# Changing a minibinder against a DUF4279 domain-containing protein

The target is a DUF4279 domain-containing protein from Pirellulaceae.

Target sequence: MTSQYAYFQVTGCGDPGVVTKAVGIDPSSCNSSAEINPKTKCPWGVMKWRLDSGEPDDASVQQHVDSILLWLNRRPSAVKELCDEYDLTLHICCRASDTFGMHLTRDQTRLLGQLGIAIDYDGYVDDRKTIECEL

Starting binder sequence: MKEIYSEDEGGVSVRAYQEDNEDGTVSIIAKVSADDIEPEFDDAYFALSIDLADEFDIFESDYEKKDGEMYLYMSAKVLKKN

The predicted pose of the binder on its target:
Amino acid sequence: MTSQYAYFQVTGCGDPGVVTKAVGIDPSSCNSSAEINPKTKCPWGVMKWRLDSGEPDDASVQQHVDSILLWLNRRPSAVKELCDEYDLTLHICCRASDTFGMHLTRDQTRLLGQLGIAIDYDGYVDDRKTIECEL
Amino acid sequence: MKEIYSEDEGGVSVRAYQEDNEDGTVSIIAKVSADDIEPEFDDAYFALSIDLADEFDIFESDYEKKDGEMYLYMSAKVLKKN
């Protein structure tokens, strides 16, 4: 049994609307640095802009990554330019009951590198219940 | 319209063509097709984008998949060659 989730995240300073304009798609969620984090009751302290893959939990990592890259590759110059001012990260969370594998294709990896996107992978082995990825 | 890319491998065909625009940008139109196999269109799209990035600064890209083929439409600026 394998469950996975992925999202693209931009962090830094400034208005998340700048990222929306550059990427050309509305985020799944975003916040300014001053906005209050409802969990901690303190300001976030950093701008965050997040785009979920939109794939179900039983989709492969490749499917999650493909969906994100199909969006980002619509504006590749603008996405690449964001990395001059922002941290761009593809977050992947994977949960399995015994063992699991992750495979990214050569072209997925090359395109992520070309766009300046780091990968943050959080793998978890558990047989109890699904655990959401840490931000 | 000028052919700028031609690749045939494993029964999959990729052809790309360049058209110059009045404003100095270029339009790139590409077609991915296969004879008797279903090509992996996402991989072909990414591979073509990567290969073209050496010569073109692609600022807009879109695709459409229909009838067992994929059509790509890109807008770019020509990069200075070394």

All structures and outcomes here are computed predictions, not measurements.

## Design 1: serine 49 to glutamate

This variant's predicted affinity sinks far below that of the starting binder, which remains the current lead. Ser49, on the binder's helix, hydrogen-bonds to target Asn73. With glutamate, no reliable complex is predicted. A long, charged side chain probably cannot fit where the small hydroxyl does.

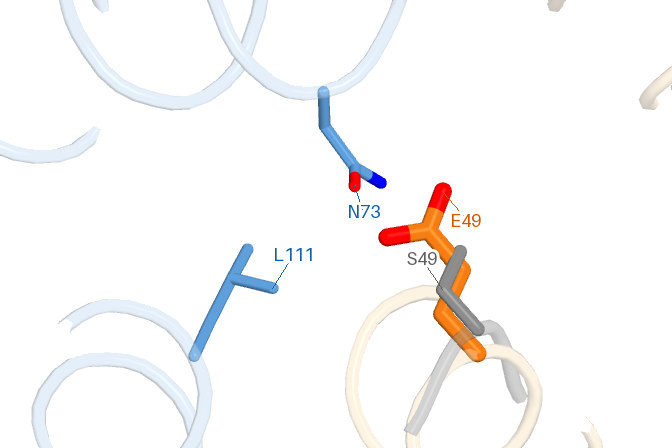
Serine 49 (gray) to glutamate (orange), overlaid on the earlier pose, with target Asn73 and Leu111 (blue). Dashes in these pictures mark polar contacts in a single prediction; the text counts only contacts that most of the models share.

## Design 2: tyrosine 45 to leucine

Grafting this change onto the current lead greatly loosens its predicted grip. Binder Tyr45, a helical turn from Ser49, rests against target Leu70 and Asn73 and hydrogen-bonds to the latter's backbone. The variant cannot be placed with confidence, perhaps because leucine offers neither a broad ring nor a hydroxyl.

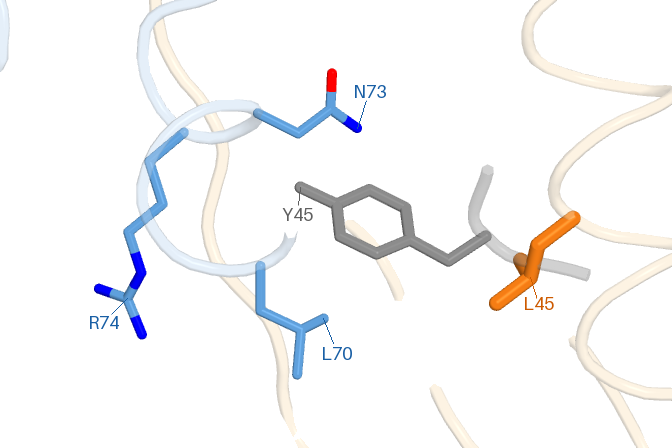
Tyrosine 45 to leucine, overlaid on the earlier pose, with target Leu70, Asn73 and Arg74.

## Design 3: aspartate 43 to arginine

The takeaway here is that predicted binding improves. On the binder's helix, Asp43 sits near another negative charge, target Asp66. Arginine only grazes target Gln62, Asp66, Thr105 and Asp107, so the gain likely comes from relieving repulsion in an acidic neighborhood. This design becomes the current lead.

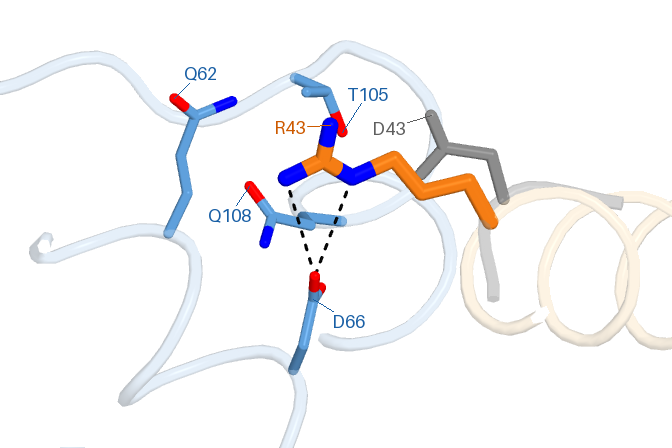
Aspartate 43 to arginine, with target Gln62, Asp66, Thr105 and Gln108.

## Design 4: alanine 47 to aspartate, isoleucine 50 to methionine

This variant is expected to bind far worse than the current lead. Binder Ala47 brushes target Asp107, while binder Ile50 nestles among target Asp107, Arg110, Leu111 and Gln114. No dependable arrangement emerges afterward. Repulsion between the aspartates or a poorly fitting methionine could be responsible.

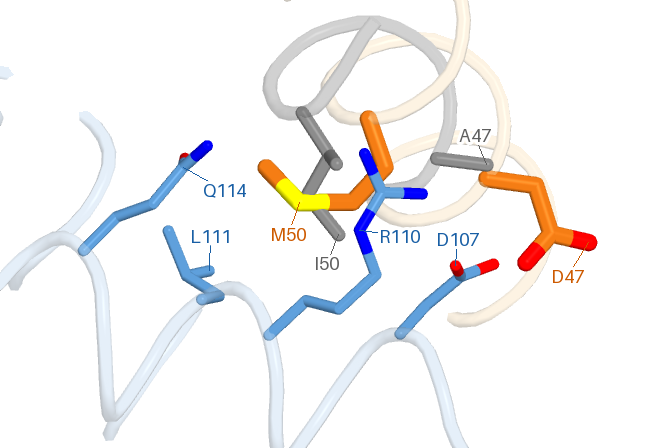
Alanine 47 to aspartate and isoleucine 50 to methionine, with target Asp107, Arg110, Leu111 and Gln114.

## Design 5: aspartate 42 to phenylalanine

As modelled, this variant binds about as tightly as the current lead and is not kept. Asp42, on the binder's helix, touches target Leu70 and lies near the like charge of target Asp66. Phenylalanine contacts both without repulsion, but binder Tyr45 loses its hold on target Asn73, which may cancel the benefit.

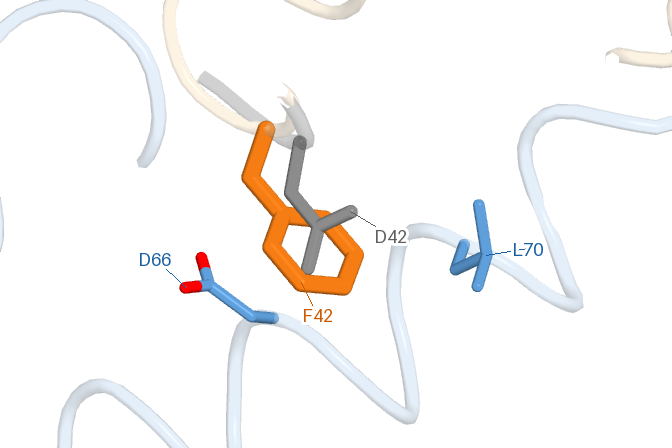
Aspartate 42 to phenylalanine, with target Asp66 and Leu70.

## Design 6: tyrosine 45 to arginine

Predicted engagement of the target wanes sharply. Where tyrosine lies against target Leu70 and Asn73, arginine yields no trustworthy complex. Since neither hydrophobic leucine nor hydrogen-bonding arginine substitutes, the site seems to favor tyrosine's flat ring with its polar tip.

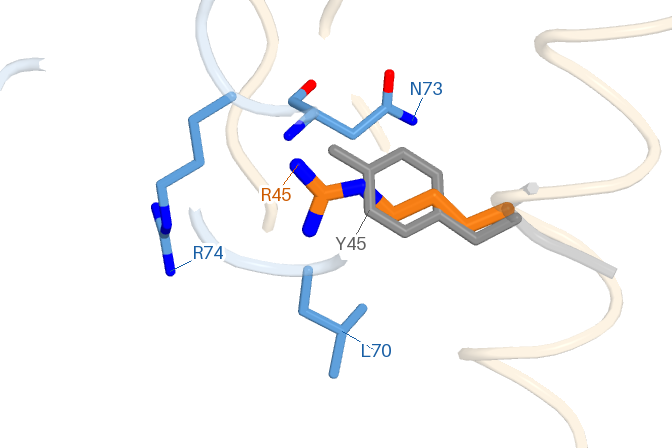
Tyrosine 45 to arginine, with target Leu70, Asn73 and Arg74.

## Design 7: phenylalanine 46 to lysine, tyrosine 63 to isoleucine

This variant's computed affinity falls far below the current lead's. From the binder's helix, Phe46 presses against target Asp66, Leu69, Leu70 and Leu111; from its fourth strand, Tyr63 meets target Leu70. The variant's placement is uncertain. Burying lysine's charge among leucines is a plausible cost, though the strand change may contribute.

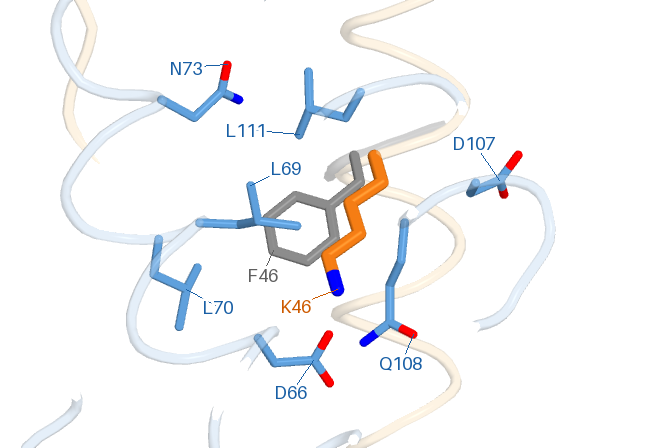
Phenylalanine 46 to lysine, overlaid on the earlier pose, with target residues including Asp66, Leu69, Leu70 and Leu111.

## Design 8: aspartate 42 to threonine

Adding this change to the current lead improves its predicted grip. Threonine removes the negative charge beside target Asp66 and sits against both that residue and target Leu70. Unlike phenylalanine, it leaves binder Tyr45's contacts intact, suggesting that a compact, neutral side chain suits this spot. The current lead now carries Thr42 and Arg43.

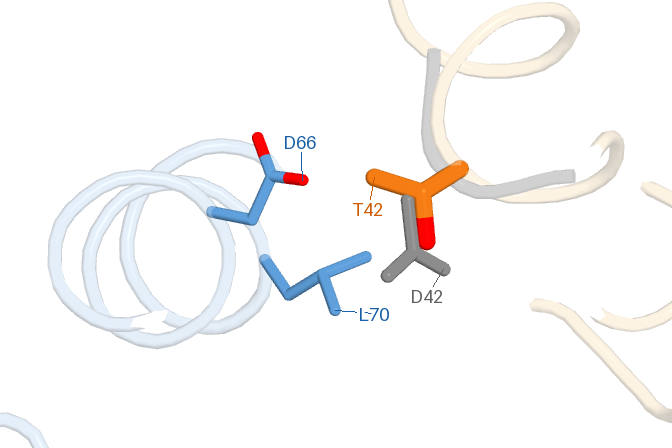
Aspartate 42 to threonine, with target Asp66 and Leu70.

## Design 9: isoleucine 50 to alanine, isoleucine 58 to glutamate

The upshot for this pair is that predicted binding deteriorates badly. Binder Ala50 still contacts target Arg110 and Leu111, and its backbone hydrogen-bonds to target Arg110 and Gln114. On the binder's fourth strand, Ile58 covers target Pro76 and makes backbone hydrogen bonds with target Ser77, whereas glutamate merely skims that serine.

Binder Asp57 and Ser61 also lose contacts, and gains elsewhere, including a salt bridge from binder Asp54 to target Arg110, do not compensate. The loosened strand looks responsible, but this design alone cannot separate the changes.

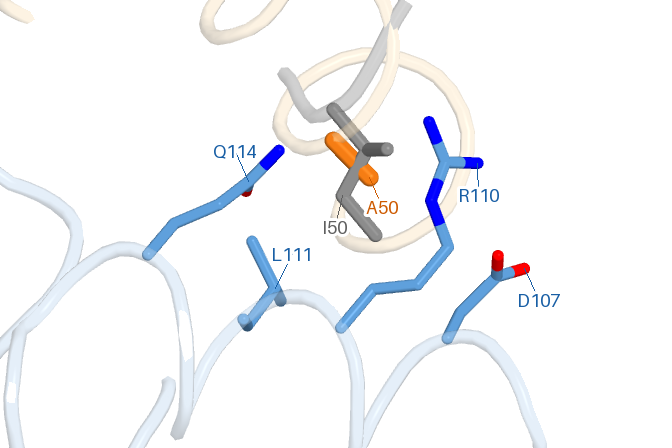
Isoleucine 50 to alanine, with target Asp107, Arg110, Leu111 and Gln114.

## Design 10: phenylalanine 46 to isoleucine

This variant is predicted to bind much worse than the current lead. Isoleucine keeps contact with target Leu69 and Leu111 and adds target Asp107, but no longer reaches target Asp66 or Leu70. Hydrophobicity alone appears insufficient: the ring's breadth probably lets it span this patch between the target's helices.

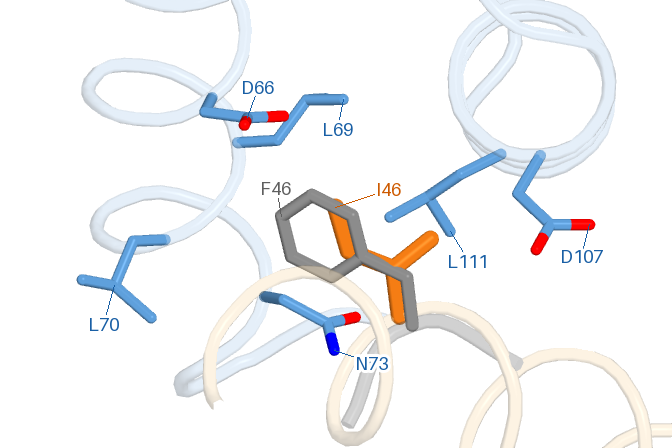
Phenylalanine 46 to isoleucine, with target Asp66, Leu69, Leu70, Asn73, Asp107 and Leu111.

## Design 11: aspartate 54 to glutamate

In the prediction, this variant binds about as tightly as the current lead, which stays in place. Asp54, on the binder's helix, has no steady target contact. Glutamate only just reaches target Arg110, apparently too loosely for the opposite charges to help.

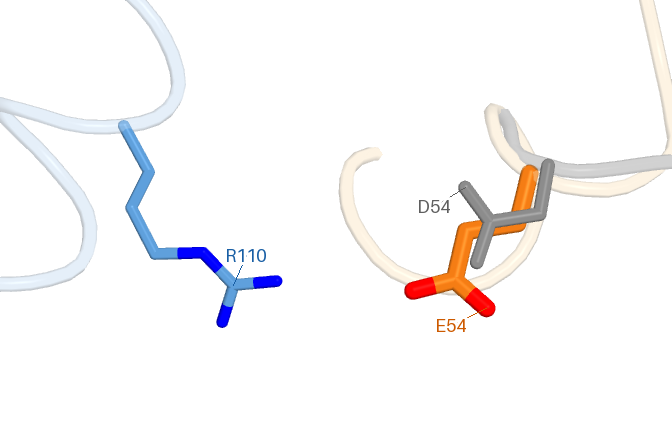
Aspartate 54 to glutamate, with target Arg110.

## Design 12: alanine 30 to glycine, isoleucine 50 to alanine

Modelled engagement of the target strengthens, and both changes join the current lead. Position 30, on the binder's third strand, has no steady target contact before or after. Binder Ala50 gives up isoleucine's packing against target Asp107 and Gln114, but its backbone hydrogen-bonds to target Arg110 and Gln114, perhaps because a smaller side chain allows a closer approach.

Binder Tyr45 trades its earlier contacts with target Asn73 for a side-chain hydrogen bond, and binder Tyr63 gains one to target Arg74. Neither change is tested alone, but Ala50's presence here points to Glu58 as the likely problem in design 9.

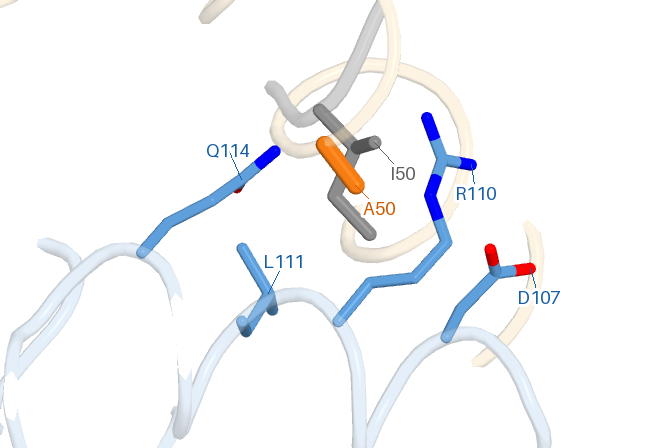
Isoleucine 50 to alanine, with target Asp107, Arg110, Leu111 and Gln114.

## Design 13: alanine 47 to valine, aspartate 57 to alanine

This variant's expected affinity drops below the current lead's. Valine makes fuller contact with target Asp107, which also gains a salt bridge from binder Arg43. However, binder position 57 loses its hydrogen bond to target Ser77, binder Tyr63 loses its bond to target Arg74, and binder Ala50 leaves target Leu111. These losses seem to outweigh the gains, and either change could be the cause.

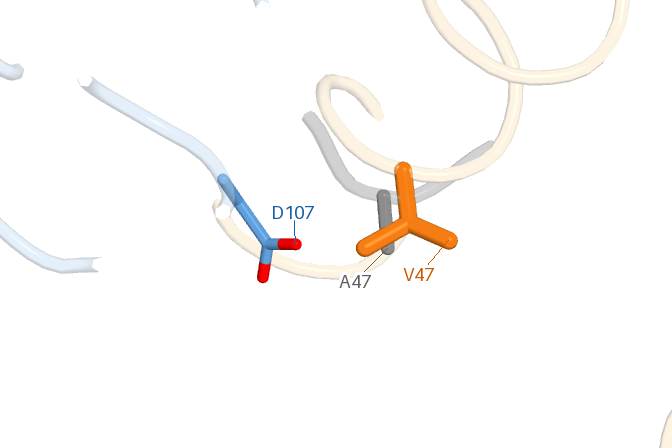
Alanine 47 to valine, with target Asp107.

## Design 14: phenylalanine 41 to isoleucine, phenylalanine 46 to tyrosine

Grafting this pair onto the current lead greatly weakens its computed grip. Binder position 41 loses a glancing contact with target Leu70. Binder Tyr46 keeps phenylalanine's partners and adds hydrogen bonding to target Asp66, yet binder Thr42 comes away from target Asp66 and Leu70, and binder Ala50 from target Leu111. The extra hydroxyl may unseat the helix, although an effect of position 41 cannot be excluded.

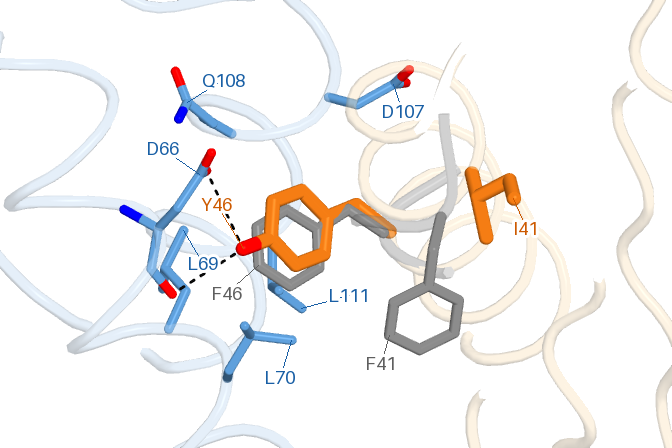
Phenylalanine 41 to isoleucine and phenylalanine 46 to tyrosine, with target residues including Asp66, Leu69, Leu70 and Leu111.

## Design 15: glycine 30 to valine

The takeaway is that predicted binding holds steady, and the current lead keeps glycine. Neither residue makes steady target contact, and shifts around binder Thr42 and Tyr45 have little net effect. This tolerance hints that design 12 owes more to Ala50 than to Gly30.

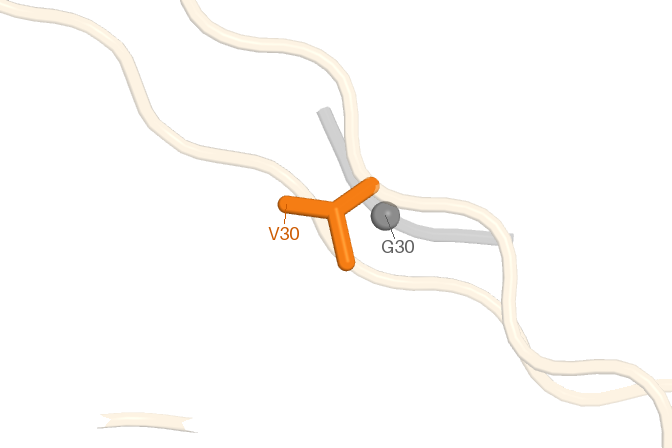
Glycine 30 to valine, with no target residue near enough to draw.

## Design 16: phenylalanine 46 to alanine, serine 61 to alanine

This variant is expected to bind far worse than the current lead. Binder Phe46 covers the target's leucine patch, and binder Ser61 pairs backbone to backbone with target Arg74. With both replaced, no convincing complex emerges. Alanine can still make backbone hydrogen bonds, so the missing ring is the likelier cause, consistent with design 10.

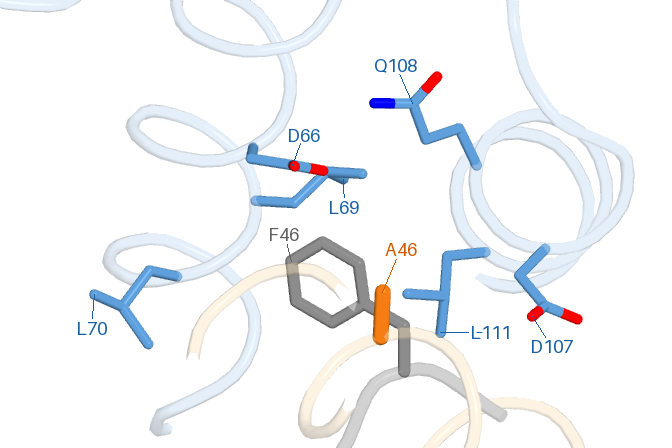
Phenylalanine 46 to alanine, with target residues including Leu69, Leu70, Gln108 and Leu111.

## Design 17: aspartate 62 to glutamate

This variant is modelled to bind about as tightly as the current lead and is not kept. Asp62, on the binder's fourth strand, forms a salt bridge with target Arg74. Glutamate makes no steady contact, and binder Tyr63's hydrogen bond to that arginine also disappears. Both interactions appear dispensable, possibly because water competes for these polar groups.

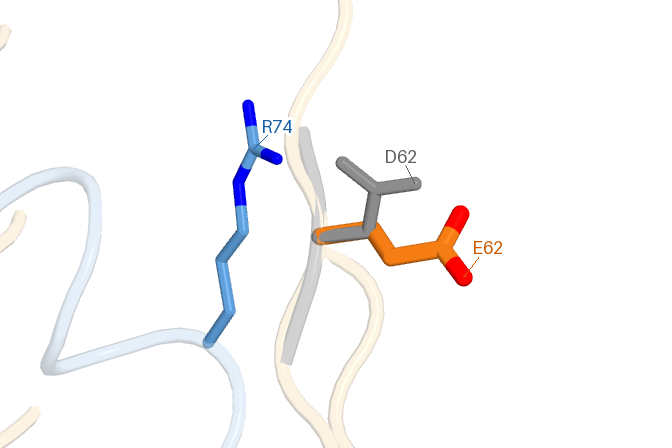
Aspartate 62 to glutamate, with target Arg74.

## What this target wants from a binder

The best binder overall is design 12, predicted to bind far better than the start. It carries alanine 30 to glycine, aspartate 42 to threonine, aspartate 43 to arginine and isoleucine 50 to alanine.

Final binder sequence: MKEIYSEDEGGVSVRAYQEDNEDGTVSIIGKVSADDIEPEFTRAYFALSADLADEFDIFESDYEKKDGEMYLYMSAKVLKKN

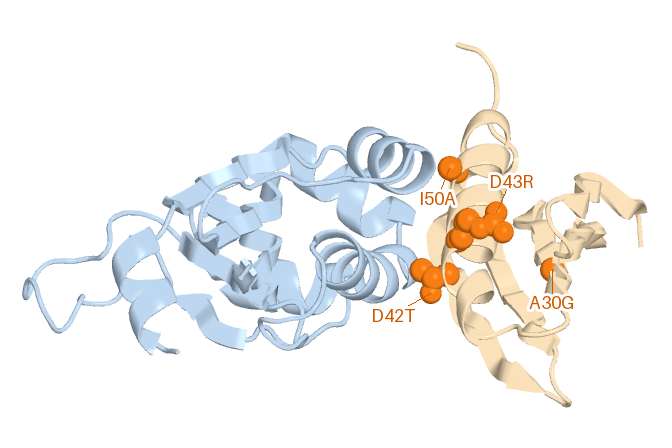
The final complex, with the target pale blue, the binder pale orange and side chains that differ from the start as orange spheres.

The predictions favor a binder helix that sets Phe46 against target Leu69, Leu70 and Leu111, and offers Tyr45 and a small Ser49 for hydrogen bonding to target Asn73. Near target Asp66, they prefer compact, neutral threonine at binder position 42 and arginine at 43. Alanine seems to suit binder position 50, where the backbone meets target Arg110 and Gln114.

They also favor keeping the binder's fourth strand alongside target Arg74 to Ser77, with backbone hydrogen bonds from binder Ile58 and Ser61, a hydrophobic side chain at 58 and a hydrogen-bonding one at 57. The evidence for these strand positions comes only from paired changes.

The predictions argue against acidic residues at binder positions 42, 43 and 49, probably 58 and possibly 47, and against replacing Tyr45 or Phe46. Binder positions 30, 54 and 62 tolerate the substitutions tried.